Scientist: This site on a phosphohistidine phosphatase from Pseudomonadaceae is largely loop, mixing hydrophobic side chains with backbone groups and nearby charges. How can a binder cover the greasy parts while satisfying the polar ones?

The target sequence is: MKLWLLRHGEAEARAPSDELRELTPAGRAAVLRSAAQLQGADLQLILASPYVRARQTAALVQQHLAWAGEPHTAGWATPDGEPERALVELERQGVERLLLVTHNPFVGDLAGWLLHGHRQAPVPMGTACLLCLEAPLPLAGGFDLVKRFDA

The starting minibinder, 90 residues long, is: MTPREVRLSVRRQAADLQEENAAGRPNLRKVKALRKSVIAAYENGDITEVEFKAFMELLDKLERVVLATIEEQERNGGPPSPAAASARQR

Predicted complex (target, then binder):
């Protein structure tokens, strides 16, 4: 499995609710820089949290890559998501190359757990940070960090 | 055991050993025991070659970090604790 993890871009502080916060102009620009790093990734699937800022981030990636598919919503990929459930859901997709667009603390917790097999070393990820994790089989602690881009 | 049950058992045991090692409790004996059970499962046809290779790579990585923790603790001559061992070295 080649798993790309993307934290959503910078979002406006004000909105009717947290779920509705939208990307800032600077956040959109940073996402496009991270999207450039996905050129040639040959993605089979793009998953995004249901939060507006994550869906906007996925849409920018899709547009930049001219990706022929459509991003899907992953209800388990919220800021409070659980890494063990996430791995079960990722494996269930049945694809080898995928992008997950989500949030801290979940994205950092998931990345650290996939790399180390324990929960004591989450990966620090700024907004629009992109990681590529790779493993022959999706096992916690069995992934290697093959790319990091801080937008 | 089914291939799924073997996979879940290896994942759980490896996770426990990784957490114990990160807490300063390395256990090389259990890592080697888990490796033997994975080899036996493959020889019995309970797991595929792809699964076997992935589990062996996971256990190779785990053994390496366990041995590094043991060496650090032995160098410091103290109880097994990475934080306490590091403080004594500074």
């Amino acid at each position: 499995m080649k798993l790309w993890l993307l934290r959503h871009g910078e979002a406006e502080a004000r909105a009717p609710s947290d779920e509705l916060r939208e990307l800032t102009p600077a956040g959109r620009a940073a996402v496009l820089r991270s999207a450039a790093q996905l050129q040639g990734a040959d993605l089979q699937l793009i998953l995004a949290s249901p939060y507006v800022r994550a869906r906007q981030t996925a849409a920018l990636v899709q547009q930049h890559l001219a990706w022929a598919g459509e991003p899907h919503t992953a209800g388990w990929a919220t800021p409070d998501g659980e890494p063990e459930r996430a791995l079960v859901e990722l494996e269930r997709q049945g694809v080898e190359r995928l992008l997950l667009v989500t949030h801290n603390p979940f994205v950092g917790d998931l990345a650290g757990w996939l790399l180390h097999g324990h929960r004591q070393a989450p990966v620090p990820m700024g907004t629009a940070c992109l990681l590529c994790l790779e493993a022959p089989l999706p096992l916690a602690g069995g992934f290697d960090l093959v790319k990091r881009f801080d937008a | 055991m089914t291939p799924r049950e073997v996979r879940l058992s290896v994942r759980r045991q490896a996770a426990d050993l990784q957490e114990e090692n990160a807490a300063g409790r390395p256990n090389l004996r259990k890592v080697k025991a888990l490796r033997k059970s994975v080899i036996a499962a493959y020889e019995n046809g309970d797991i595929t070659e792809v699964e076997f290779k992935a589990f062996m790579e996971l256990l190779d990585k785990l053994e390496r970090v366990v041995l590094a923790t043991i060496e650090e603790q032995e160098r410091n001559g103290g109880p097994p604790s990475p934080a306490a061992a590091s403080a004594r070295q500074r």

Colleague: It meets the site with helices 1 and 3. Every structure and effect here is computed, from a model's assessment of the predicted interface, rather than measured. Each trial is compared with the parent, the best design so far.

Scientist: What happens with the binder replacements R11Y and A54L?

Colleague: They are predicted to destabilize the complex greatly. In the parent, Arg11 on helix 1 forms a salt bridge with target Glu91 and lies against target Leu139, while Ala54 on helix 3 meets target Leu137. The variant has no reliable placement, so its contacts are unknown, but tyrosine lacks the charge for that bridge and leucine needs more room than alanine.

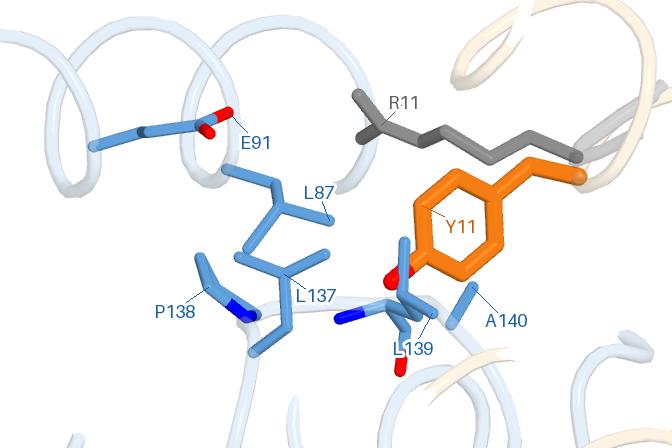
R11Y laid onto the parent's pose, with the old side chain gray, the new one orange, and target residues including Glu91 and Leu139 blue. In every panel, a dashed line is a polar contact in that particular model; the discussion ignores those that don't recur across predictions.

Scientist: And E51Y with A54Y?

Colleague: Strong destabilization is predicted. Both original residues, a turn apart on helix 3, rest against target Leu137. Where the tyrosines would sit is uncertain, though their rings may crowd that leucine.

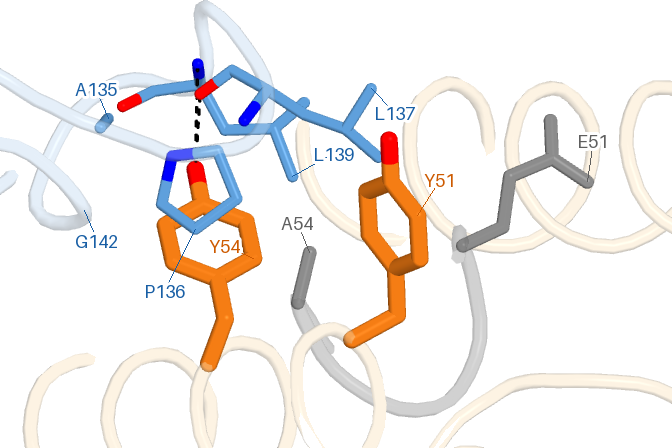
E51Y and A54Y near target Pro136, Leu137 and Leu139.

Scientist: What about R11V and A15V, both on helix 1?

Colleague: This pair is predicted to destabilize the complex, and leaves its arrangement unclear. Valine cannot reproduce Arg11's salt bridge, while Ala15 only grazes target Gly117 and has little contact to lose. Branching close to the backbone also makes valine a poor helix former, which could contribute.

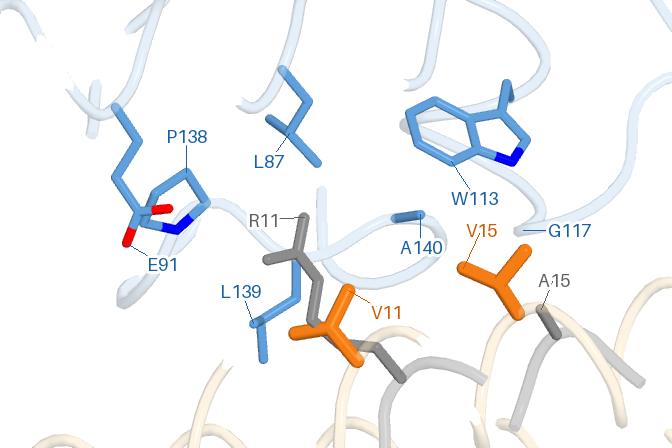
R11V and A15V with target Glu91, Trp113, Gly117 and Leu139.

Scientist: How do R11I and A54M fare?

Colleague: The complex is predicted to be much less stable, with no dependable geometry. Isoleucine offers hydrophobic surface but no charge for target Glu91, and methionine may not fit where Ala54 meets target Leu137.

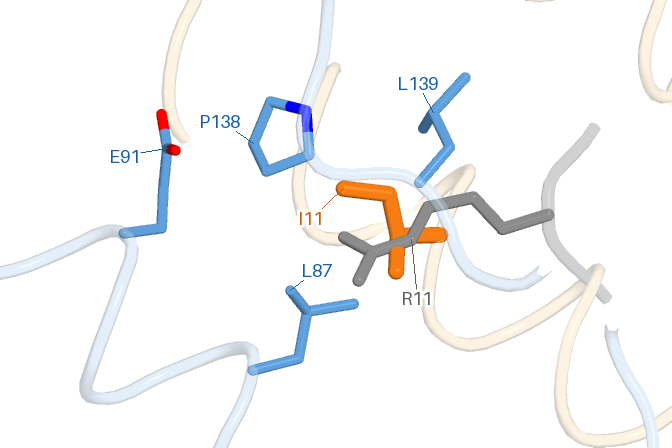
R11I beside target Leu87, Glu91 and Leu139.

Scientist: What do F55V and E57W do on helix 3?

Colleague: They are predicted to destabilize the complex severely. The parent's Phe55 leans on target Leu139, and Glu57 just brushes target Pro136. The new contacts are unresolved; valine may be too short to replace the ring, but tryptophan could also be responsible.

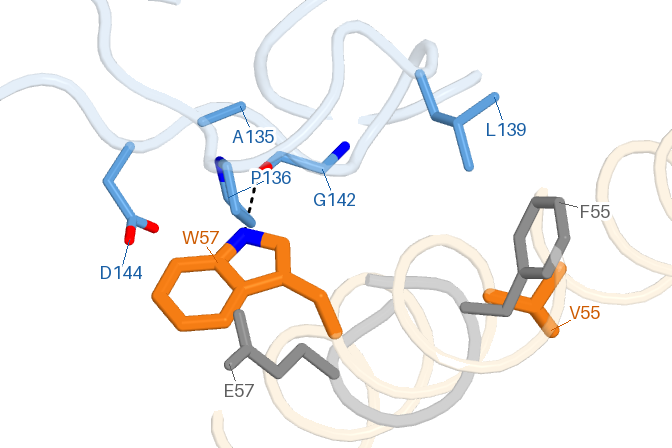
F55V and E57W near target Pro136, Leu139 and Asp144.

Scientist: And A54M with L58Q?

Colleague: The prediction is a large loss of stability, without a trustworthy pose. Binder Leu58 normally covers target Leu139 and Gly141, where a polar amide is probably a poor substitute. Methionine again adds bulk by target Leu137, so the causes cannot be separated.

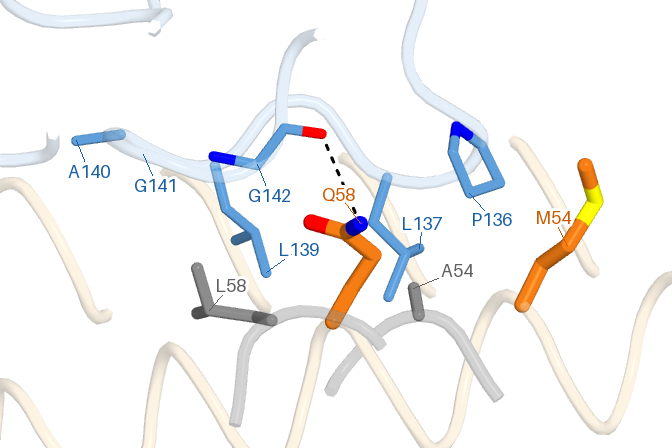
A54M and L58Q with target Leu137, Leu139 and Gly141.

Scientist: What comes of E19V and K61G?

Colleague: These are predicted to destabilize the complex sharply, so the starting design remains the parent. Its Glu19, on helix 1, sits against target His118 and hydrogen bonds to target Gln120 and the backbone of target Arg119. Its Lys61, on helix 3, bonds to the target backbone at Leu115, Gly141 and Phe143. The variant cannot be placed with confidence, but neither valine nor glycine can make side-chain hydrogen bonds.

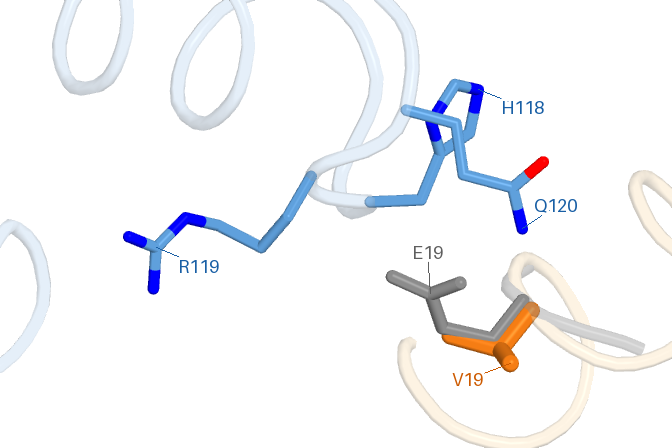
E19V laid onto the parent's pose beside target His118, Arg119 and Gln120.

Scientist: What about A15Y with A23R?

Colleague: Together they are predicted to stabilize the complex greatly, and both carry forward. Where Ala15 hardly reached the target, Tyr15 lies against target Trp113 and Ala140 and hydrogen bonds to the latter's backbone. Tyrosine suits such a spot, pairing a broad ring with a polar tip. Farther along helix 1, Arg23 only skims target Gln120, as alanine did. The contacts suggest a role for Tyr15, but this trial does not isolate it.

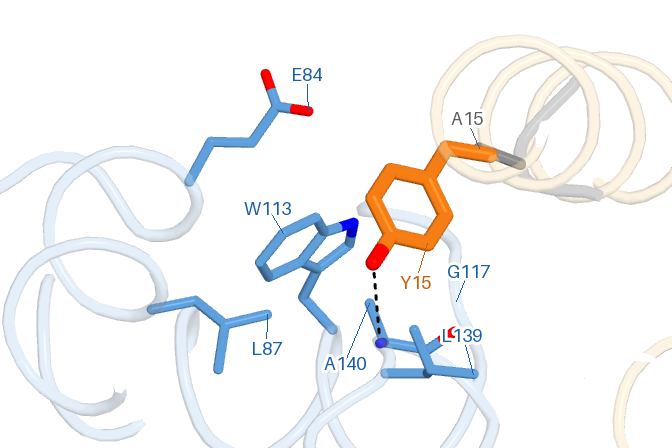
A15Y with target Trp113, Gly117 and Ala140.

Scientist: On that parent, how do E19L and E51F do?

Colleague: They are predicted to destabilize the complex heavily, and no clear arrangement emerges. Leucine cannot keep Glu19's hydrogen bonds to target Arg119 and Gln120. Phenylalanine might seem compatible with target Leu137, which Glu51 touches, but its separate effect is unknown.

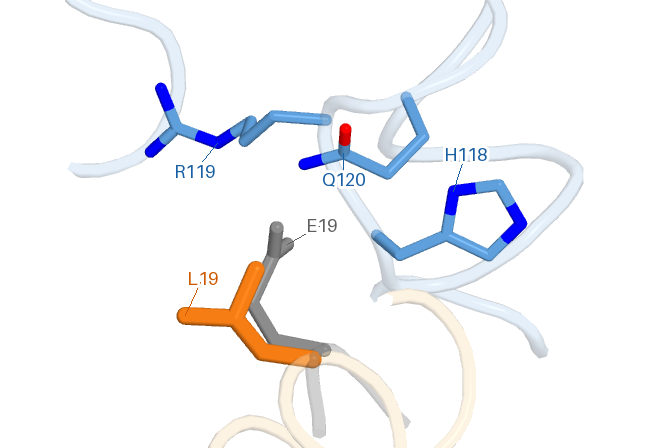
E19L laid onto the parent's pose near target His118, Arg119 and Gln120.

Scientist: And A22G with E57R?

Colleague: A large stabilization is predicted, making this the new parent. Unlike the glutamate, Arg57 settles against target Pro136, hydrogen bonds to the backbone of target Gly142 and forms a salt bridge with target Asp144. Reversing the charge near that aspartate plausibly helps. On helix 1, Gly22 loosens alanine's contact with target His118, while neighbouring Arg23 now rests on target Gln120, so either replacement may contribute.

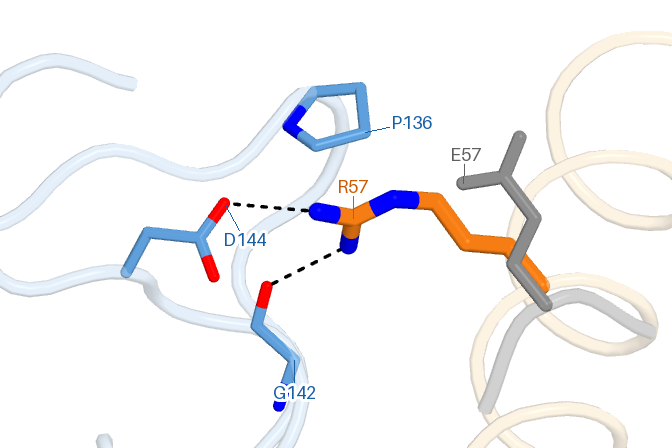
E57R with target Pro136, Gly142 and Asp144.

Scientist: What is the effect of Y15T and K61R?

Colleague: They are predicted to destabilize the complex greatly, leaving the binder's position uncertain. Threonine is probably too short to span target Trp113 and Ala140 as Tyr15 does. Arginine keeps Lys61's charge, but its wider tip may fit poorly against the target backbone at Leu115 and Gly141.

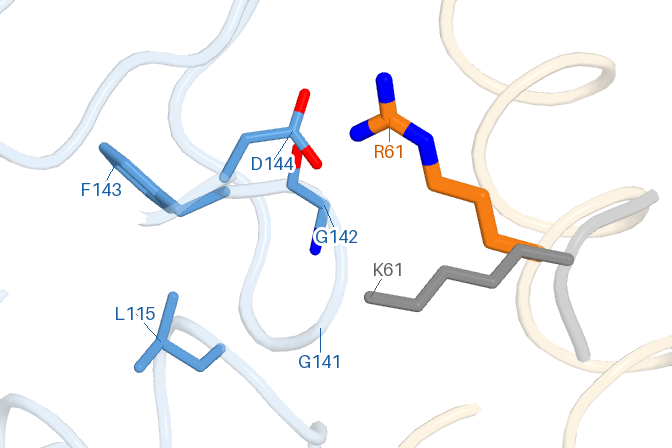
K61R laid onto the parent's pose near target Leu115, Gly141 and Asp144.

Scientist: How about R12H and Q18G on helix 1?

Colleague: Destabilization is predicted here. Arg12's salt bridge with target Glu84 gives way to a glancing histidine contact. Gln18 lies on target Gly117 and bonds to the backbone of target Ala140, whereas glycine scarcely reaches the target. Elsewhere, binder Lys61 trades its backbone hydrogen bonds for a salt bridge with target Asp144, and binder Val50 meets target Leu137. Those gains apparently do not repay the losses.

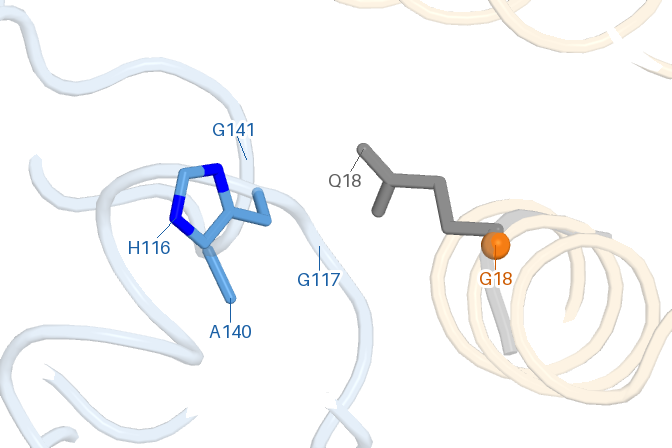
Q18G beside target Gly117 and Ala140.

Scientist: What happens with G22Y and R23L?

Colleague: The pair is predicted to destabilize the complex strongly. Tyr22 gains contact with target His118 and Gln120, and binder Glu51 with target Leu137. However, Leu23 loses arginine's hold on target Gln120, and binder Glu19 no longer nestles against target Arg119. This mixed exchange does not readily explain so large a drop.

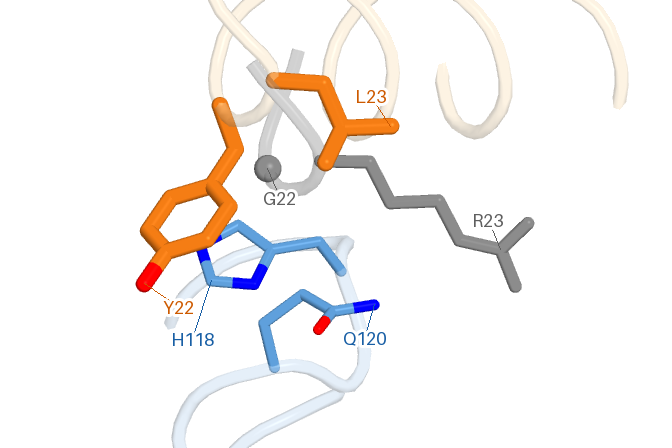
G22Y and R23L with target His118 and Gln120.

Scientist: And R11G with K61I?

Colleague: A far less stable complex is predicted, with no settled pose. Glycine removes the side chain that reaches target Glu91 and Leu139, and may loosen helix 1. Isoleucine cannot supply lysine's hydrogen bonds to the target backbone.

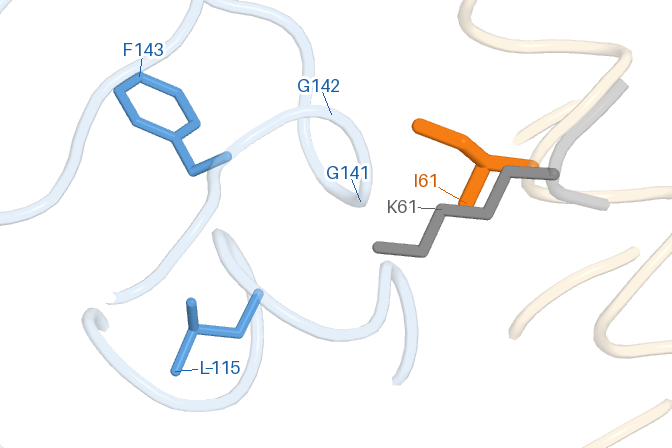
K61I laid onto the parent's pose beside target Leu115, Gly141 and Phe143.

Scientist: What do R7Y and V10I do?

Colleague: They are predicted to stabilize the complex, and both are kept. Neither original helix 1 residue touches the target consistently. Tyr7 now brushes target Leu137 and Leu139, while Ile10 still makes no lasting contact, so the contacts leave the gain largely unexplained.

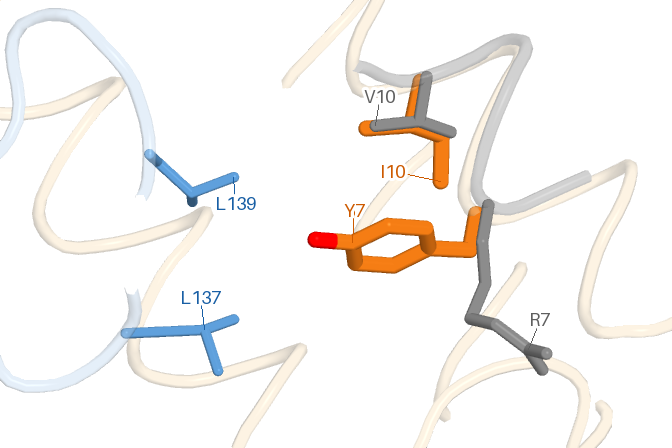
R7Y and V10I with target Leu137 and Leu139.

Scientist: Which design ranks highest overall?

Colleague: The one carrying R7Y, V10I, A15Y, A22G, A23R and E57R. Its interface is confidently modelled, and its complex is predicted to be far more stable than the starting one.

Its sequence is: MTPREVYLSIRRQAYDLQEENGRGRPNLRKVKALRKSVIAAYENGDITEVEFKAFMRLLDKLERVVLATIEEQERNGGPPSPAAASARQR

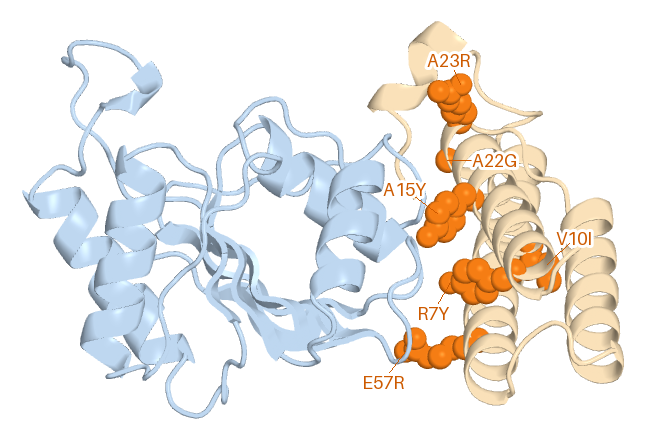
The whole final complex, with the target pale blue, the binder pale orange and side chains that differ from the start as orange spheres.

Scientist: So what does this target want from a binder?

Colleague: The predictions favor hydrophobic cover for the target's Leu137 to Gly141 loop, surrounded by well-placed polar groups. On the binder, small Ala54 and larger Phe55 and Leu58 provide that cover. Arg11 joins them at target Leu139, although its salt bridge to target Glu91 is absent from the final model. Binder Tyr15 adds a ring against target Trp113.

They also favor side chains that hydrogen bond to the target's backbone: binder Tyr15 and Gln18 to Ala140, Glu19 to Arg119, Arg57 to Gly142, and Lys61 to Leu115 and Gly141. Positive charges at binder positions 12 and 57 complement target Glu84 and Asp144, and binder Arg23 lies along target Gln120.

The predictions disfavor variants that enlarge binder Ala54, put an aromatic ring at 51 or 22, shrink Tyr15 or Phe55, make Leu58 polar, or replace Arg11, Glu19 or Lys61. Since every replacement came with a partner, these preferences are inferences, best supported at positions 11, 19, 54 and 61, where several different variants agree.